The surface this nanobody covers is a patch of helices and loops with a short stretch of strand, where exposed hydrophobic side chains lie among acidic and basic ones. It belongs to an actinomycete acyl-CoA synthetase (AMP-forming)/AMP-acid ligase II, possibly a single domain of the enzyme. All structures and binding effects here are predictions from computer models, not measurements.

Target sequence: MLEQGRLRLTTRRSDLILRGGENVYPAEVEGVLAEFPGVRECAVLGVPHPDLGQEVMAVVVASEPISAEAIEAFARERLAYFKVPSRWRITTEPLPRNATDKVVRREVEAMVDRPAGSP

Starting nanobody: QVQLVESGGGLVQAGGSLRLSCAASGITLSTAPNGWYRQAPGKERELVAGIGRSRRPTYYADSVKGRFTISRDNAKNTVYLQMNSLKPEDTAVYYCAAFERRRTGKSYWGQGTQVTVSS

Predicted structure:
Amino acid sequence: MLEQGRLRLTTRRSDLILRGGENVYPAEVEGVLAEFPGVRECAVLGVPHPDLGQEVMAVVVASEPISAEAIEAFARERLAYFKVPSRWRITTEPLPRNATDKVVRREVEAMVDRPAGSP
Amino acid sequence: QVQLVESGGGLVQAGGSLRLSCAASGITLSTAPNGWYRQAPGKERELVAGIGRSRRPTYYADSVKGRFTISRDNAKNTVYLQMNSLKPEDTAVYYCAAFERRRTGKSYWGQGTQVTVSS
């Protein structure tokens, strides 16, 4: 039993999203989004926002077409408002992963930096 | 092997009701999101209603809200779609689907059941 629970000593919460002073944990949001029909996997990340510091972005790998409006409305029914993704990328391409099968955040960010529908 | 078998479709007059059933084997519906899709001739398949692992509805298409109800009987491993106040626009093949919750998980589909609503 660890009596001196130092939460930061073993991890840096580099995936923590700070949206307008609110903490948003990707795993919580990802768990909710996974309940929506057709979601195969998803990654939730913070992206820069001029007023909030970061905003919440979701990359959803879909096995069936998913309306961003529909999954966002579902998320609003399950999450506090500041946790709901305000940016969405819905794709059929698998999330980028490293040799240890972990999602590579920088590569996910590269996916979302490209304009949708741009040749 | 996973099998989803839809039943309850048929021909019905506008304003009528039908109850679709989807009996599952080889998968426990309470462990995966499931839902009903439909496809009319010449149209893309669309999500009609979704239900989560906790039997809470996750989605209804705007065109069916207030008229259709999704539900699941976990003891019978069966998901239902109660369709009331049917309109000719509801004419389609209705498909039941279940989505395994994991990166390599599979989507399972029934063969579909025809619903025809005459004016």

Numbering runs sequentially along each chain, without an antibody scheme. Each design makes one substitution in the baseline, the best binder so far.

## Design 1: tyrosine 59 to phenylalanine

The binder's Tyr59, in CDR2, rests against the target's Phe36 and Ala70. Compared with the baseline, phenylalanine produces about equivalent predicted binding, so tyrosine stays. The ring keeps both contacts, suggesting that the hydroxyl adds little on this hydrophobic patch.

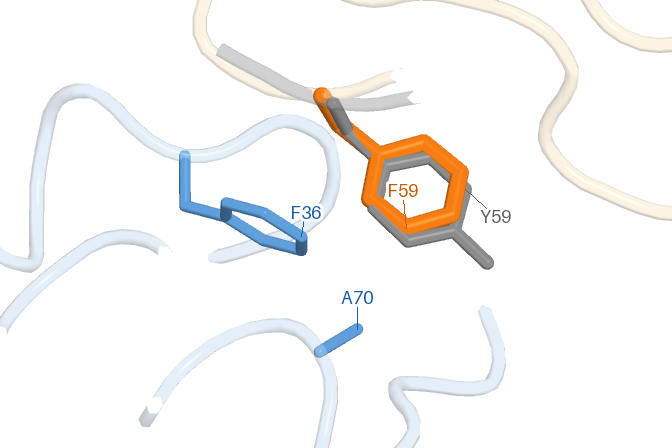
Tyrosine 59 to phenylalanine beside the target's Phe36 and Ala70, with the old side chain gray, the new one orange and target residues blue. The close-ups each come from a single predicted structure, whose polar contacts are dashed; the text counts only contacts that most of the models share.

## Design 2: phenylalanine 99 to tyrosine

In CDR3, Phe99 lies against the target's Pro37, Gly38 and Glu64. As far as predicted binding goes, tyrosine is highly detrimental. The ring shifts to the target's Arg40 and Ser63, and despite some new hydrogen bonds nearby, the binder's Arg45 loses its salt bridge to the target's Glu64. The hydroxyl probably cannot fit where the plain ring sits.

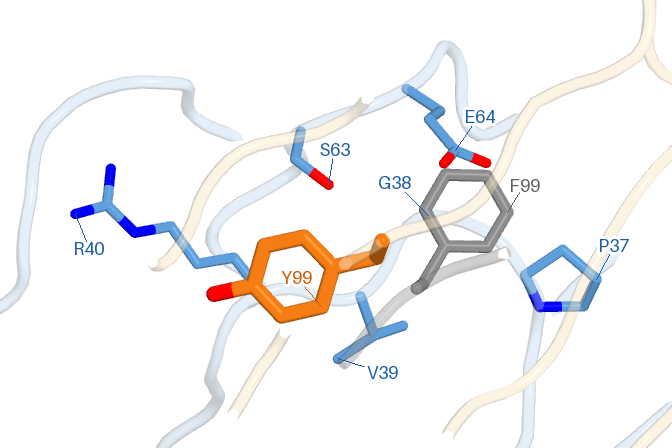
Phenylalanine 99 to tyrosine, with the target's Pro37 through Arg40, Ser63 and Glu64.

## Design 3: threonine 104 to asparagine

Thr104 in CDR3 only grazes the target's Arg40. One would expect the asparagine variant to bind about as tightly as the baseline, and it is not kept. Asparagine finds no lasting partner, so this position seems peripheral.

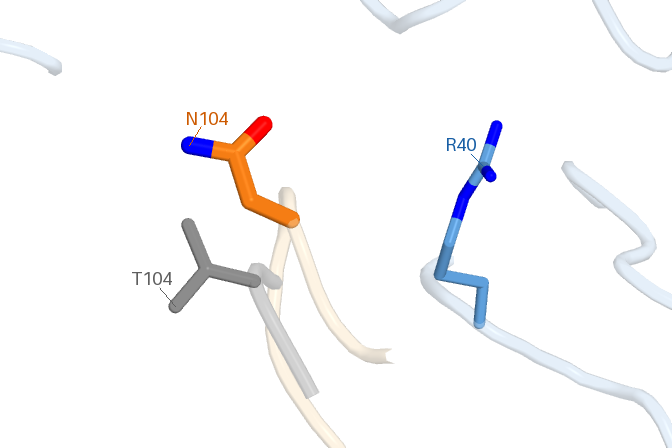
Threonine 104 to asparagine near the target's Arg40.

## Design 4: arginine 53 to isoleucine

Arg53 in CDR2 engages the target's Glu35 through packing, a salt bridge and a backbone hydrogen bond. Put simply, with isoleucine the binder is predicted to stick much as before, so arginine stays. Only the packing survives, and the binder's Arg101 also loses its salt bridge to Glu35. These charge pairs may be worth little, as is common where water competes for them.

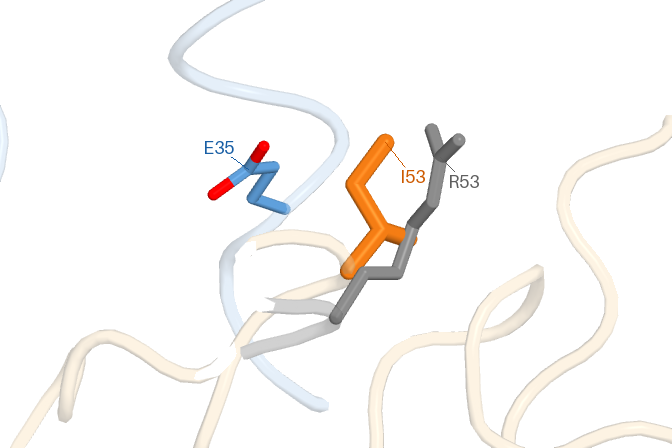
Arginine 53 to isoleucine beside the target's Glu35.

## Design 5: tyrosine 59 to tryptophan

This substitution enlarges the binder ring that lies on the target's Phe36 and Ala70. With tryptophan, the modelled interaction is severely undermined. The same two residues are still touched, so the contacts do not explain the loss. Perhaps the double ring is too bulky to settle comfortably.

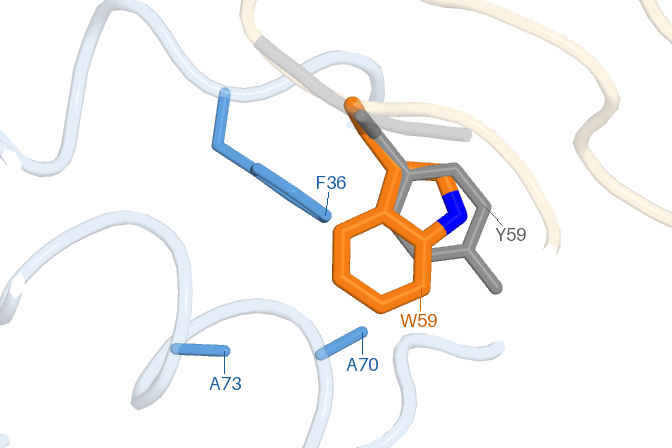
Tyrosine 59 to tryptophan, with the target's Phe36, Ala70 and Ala73.

## Design 6: phenylalanine 99 to asparagine

Here a small amide replaces the binder ring covering the target's Pro37, Gly38 and Glu64. It produces far looser predicted binding than the baseline. Asn99 hydrogen bonds to the target's Ser63 but makes none of the original contacts, and one polar bond is probably poor compensation for that packing.

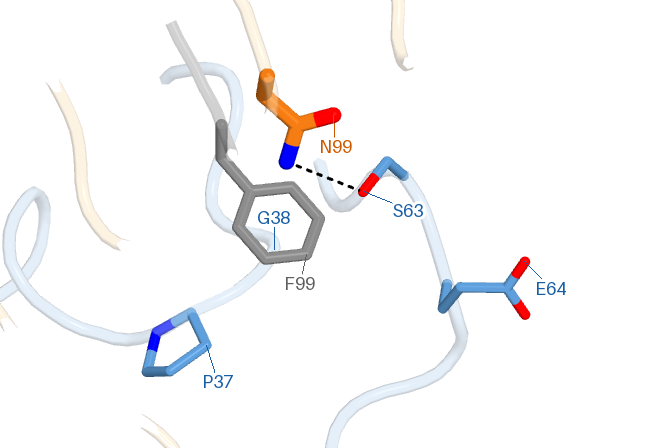
Phenylalanine 99 to asparagine, with the target's Pro37, Gly38, Ser63 and Glu64.

## Design 7: tyrosine 59 to glutamate

An acid now takes the place of the binder's ring on the target's Phe36 and Ala70. For predicted binding, this is very damaging. The model cannot place the binder reliably, so there are no new contacts to read. Likely, a carboxylate both packs poorly and is costly to bury against nonpolar residues.

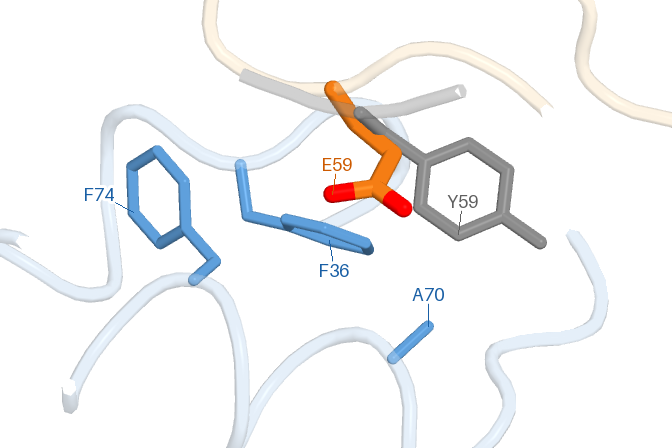
Tyrosine 59 to glutamate, with the target's Phe36, Ala70 and Phe74.

## Design 8: proline 33 to glutamate

Pro33 in CDR1 sits against the target's Glu35. One would expect the glutamate variant to bind far more weakly than the baseline. No trustworthy arrangement emerges. Repulsion between the two acids is a plausible cause, as is the loss of proline's rigidity.

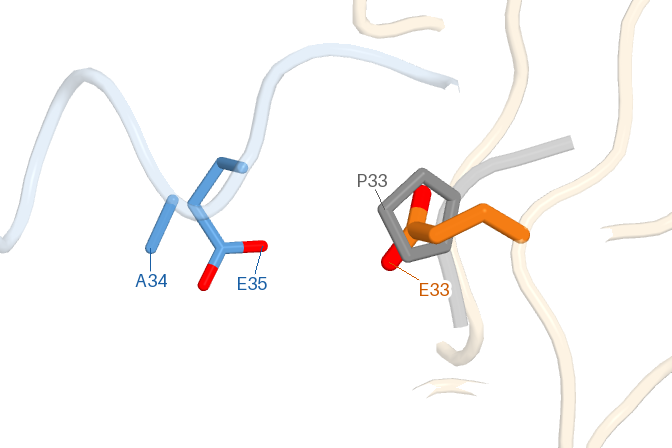
Proline 33 to glutamate near the target's Ala34 and Glu35.

## Design 9: arginine 103 to glutamine

Arg103 in CDR3 touches the target's Glu41 and Arg97 and forms a salt bridge with its Asp101, at the price of lying near Arg97's positive charge. With glutamine, the binder is predicted to stick about as well as before, and the baseline stands. Gln103 has no steady partner, and the binder's Arg101 loses its salt bridge, but its Arg102 gains a backbone hydrogen bond with the target's Arg40. Gains and losses may simply cancel.

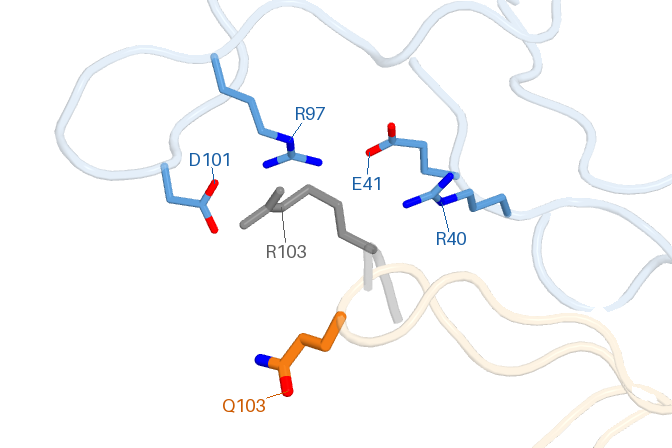
Arginine 103 to glutamine, with the target's Arg40, Glu41, Arg97 and Asp101.

## Design 10: proline 57 to lysine

Pro57 in CDR2 hydrogen bonds through its backbone to the target's Arg78. With lysine, the predicted interaction is badly weakened. The binder's placement becomes uncertain. Proline may hold the loop in shape for that bond, while lysine also brings another positive charge toward Arg78.

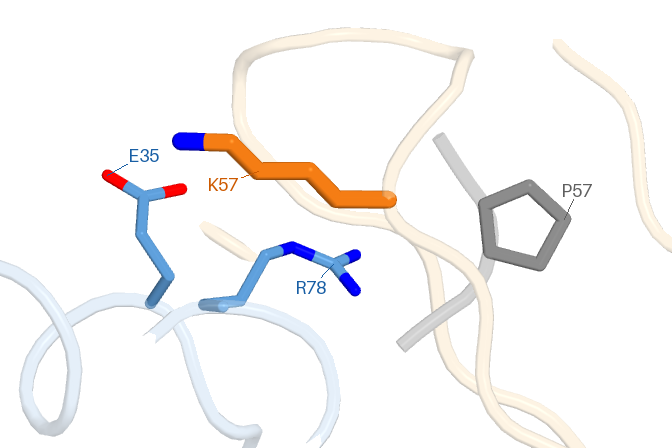
Proline 57 to lysine, laid onto the earlier design's pose, with the target's Glu35 and Arg78.

## Design 11: arginine 101 to glutamine

Arg101 in CDR3 forms a salt bridge with the target's Glu35. Glutamine produces tighter predicted binding, and this design becomes the baseline. Gln101 packs against the target's Ala34 and hydrogen bonds to the backbone of its Val39. Elsewhere, the binder's Thr58 gains contact with Glu35, while its Arg103 leaves the target's Glu41. A shorter, neutral side chain probably fits this spot better, and Glu35 still has the binder's Arg53 as a partner.

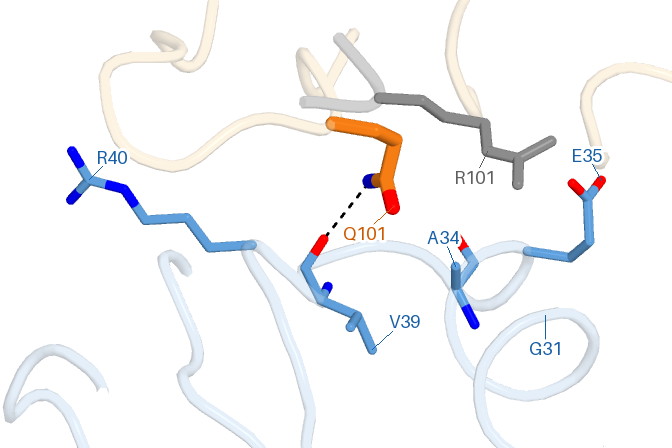
Arginine 101 to glutamine, with the target's Gly31, Ala34, Glu35, Val39 and Arg40.

## Design 12: arginine 102 to lysine

Arg102 in CDR3 just brushes the target's Arg40. As far as predicted binding goes, lysine is roughly neutral, so arginine stays. Lysine keeps the charge and the same marginal contact, apparently leaving the interface little changed.

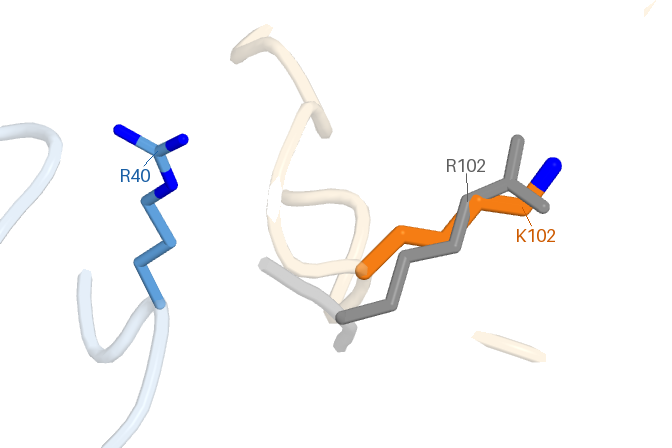
Arginine 102 to lysine near the target's Arg40.

## Design 13: serine 107 to leucine

Ser107 in CDR3 hydrogen bonds to the target's Ser63. One would expect the leucine variant to bind much more weakly than the baseline. The model settles on no convincing complex. Leucine's side chain cannot make that bond and may be too large for the space.

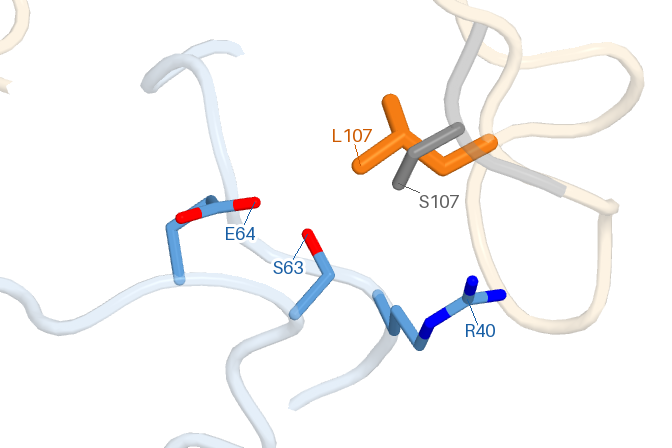
Serine 107 to leucine, with the target's Arg40, Ser63 and Glu64.

## Design 14: threonine 58 to leucine

Thr58 in CDR2 nestles against the target's Glu35 and Phe74. Put simply, leucine is predicted to make the binder stick far less tightly. With no dependable structure, the cause is a guess: leucine may suit a phenylalanine neighbor chemically, yet be too long for a gap that threonine fills.

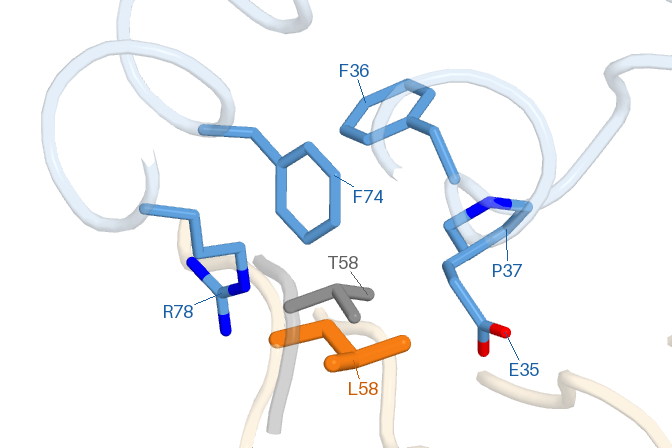
Threonine 58 to leucine, with the target's Glu35, Phe36, Pro37, Phe74 and Arg78.

## Design 15: glycine 52 to asparagine

Gly52 in CDR2 makes only slight contact with the target's Glu35. Due to the asparagine, the modelled interaction is greatly undermined. Asn52 presses on Glu35, and the binder's Arg53 loses all its contacts there. Since design 4 tolerates losing Arg53's polar bonds, crowding or a distorted loop seems the likelier cause.

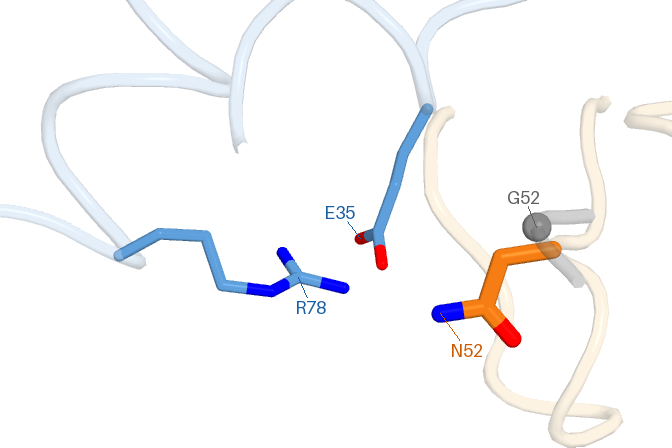
Glycine 52 to asparagine, with the target's Glu35 and Arg78.

## Design 16: arginine 103 to proline

In the current baseline, the binder's Arg103 pairs with the target's Asp101 while lying against its like-charged Arg97. Proline produces tighter predicted binding and is carried forward. Pro103 makes no steady contact itself, but the binder's Arg102 now packs and forms a salt bridge with the target's Glu41, and bonds backbone to backbone with its Arg40. Proline probably shapes the loop to present its neighbor. Glutamine here brings no gain, so removing the charge may not suffice, although that comparison uses an earlier baseline.

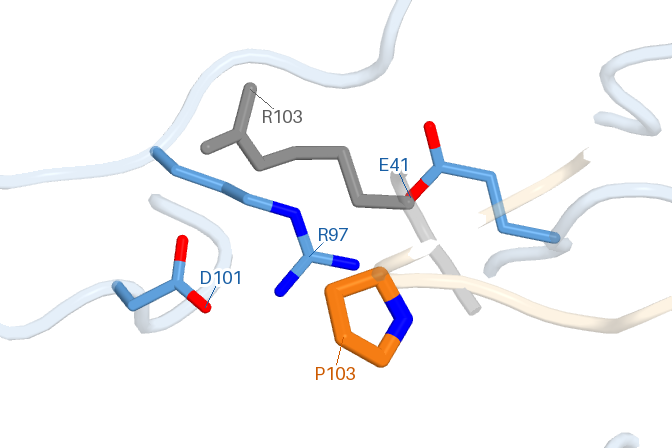
Arginine 103 to proline, with the target's Glu41, Arg97 and Asp101.

## Design 17: phenylalanine 99 to leucine

The binder's Phe99 still covers the target's Pro37, Gly38 and Glu64. For predicted binding, leucine is detrimental, and phenylalanine stays. Leu99 keeps the Gly38 contact but moves toward the target's Val39, Arg40 and Ser63, and the binder's Arg102 and Ser107 each lose a hydrogen bond. Hydrophobicity alone seems insufficient without the flat ring.

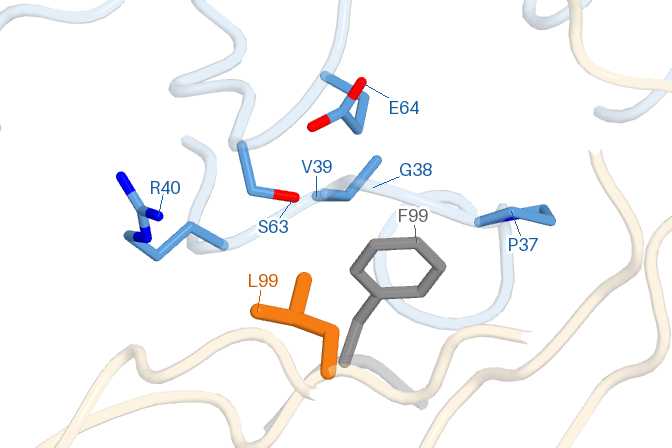
Phenylalanine 99 to leucine, with the target's Pro37 through Arg40, Ser63 and Glu64.

## What this target wants

The best design combines arginine 101 to glutamine with arginine 103 to proline. It is predicted to bind far better than the starting nanobody, with a confidently modelled interface.

Final nanobody: QVQLVESGGGLVQAGGSLRLSCAASGITLSTAPNGWYRQAPGKERELVAGIGRSRRPTYYADSVKGRFTISRDNAKNTVYLQMNSLKPEDTAVYYCAAFEQRPTGKSYWGQGTQVTVSS

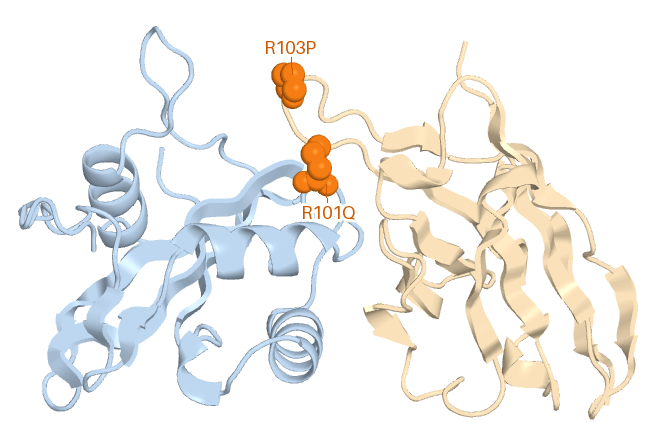
The whole final complex, with the target pale blue, the binder pale orange and the side chains that differ from the start as orange spheres.

The predictions favor closely fitted rings at two binder positions: phenylalanine at 99 over the target's Pro37 and Gly38, and tyrosine or phenylalanine at 59 against its Phe36 and Ala70. They also favor keeping the binder's compact Pro33, Gly52, Pro57, Thr58 and Ser107, though each is tested with only one alternative. The framework adds untested contacts, with Tyr37, Arg45 and Trp109 on the target's Glu64, and Leu47 on its Phe36 and Pro37.

In CDR3, the models prefer neutral glutamine at 101, which ends up against the target's Arg40, and proline at 103, which leaves the binder's Arg102 pairing with the target's Glu41 and Asp101. They argue against extra bulk at the snug positions, small polar or acidic replacements for the rings, an acid facing the target's Glu35, and a lysine facing its Arg78. On this surface, fit and loop shape appear to matter more to predicted binding than any single salt bridge.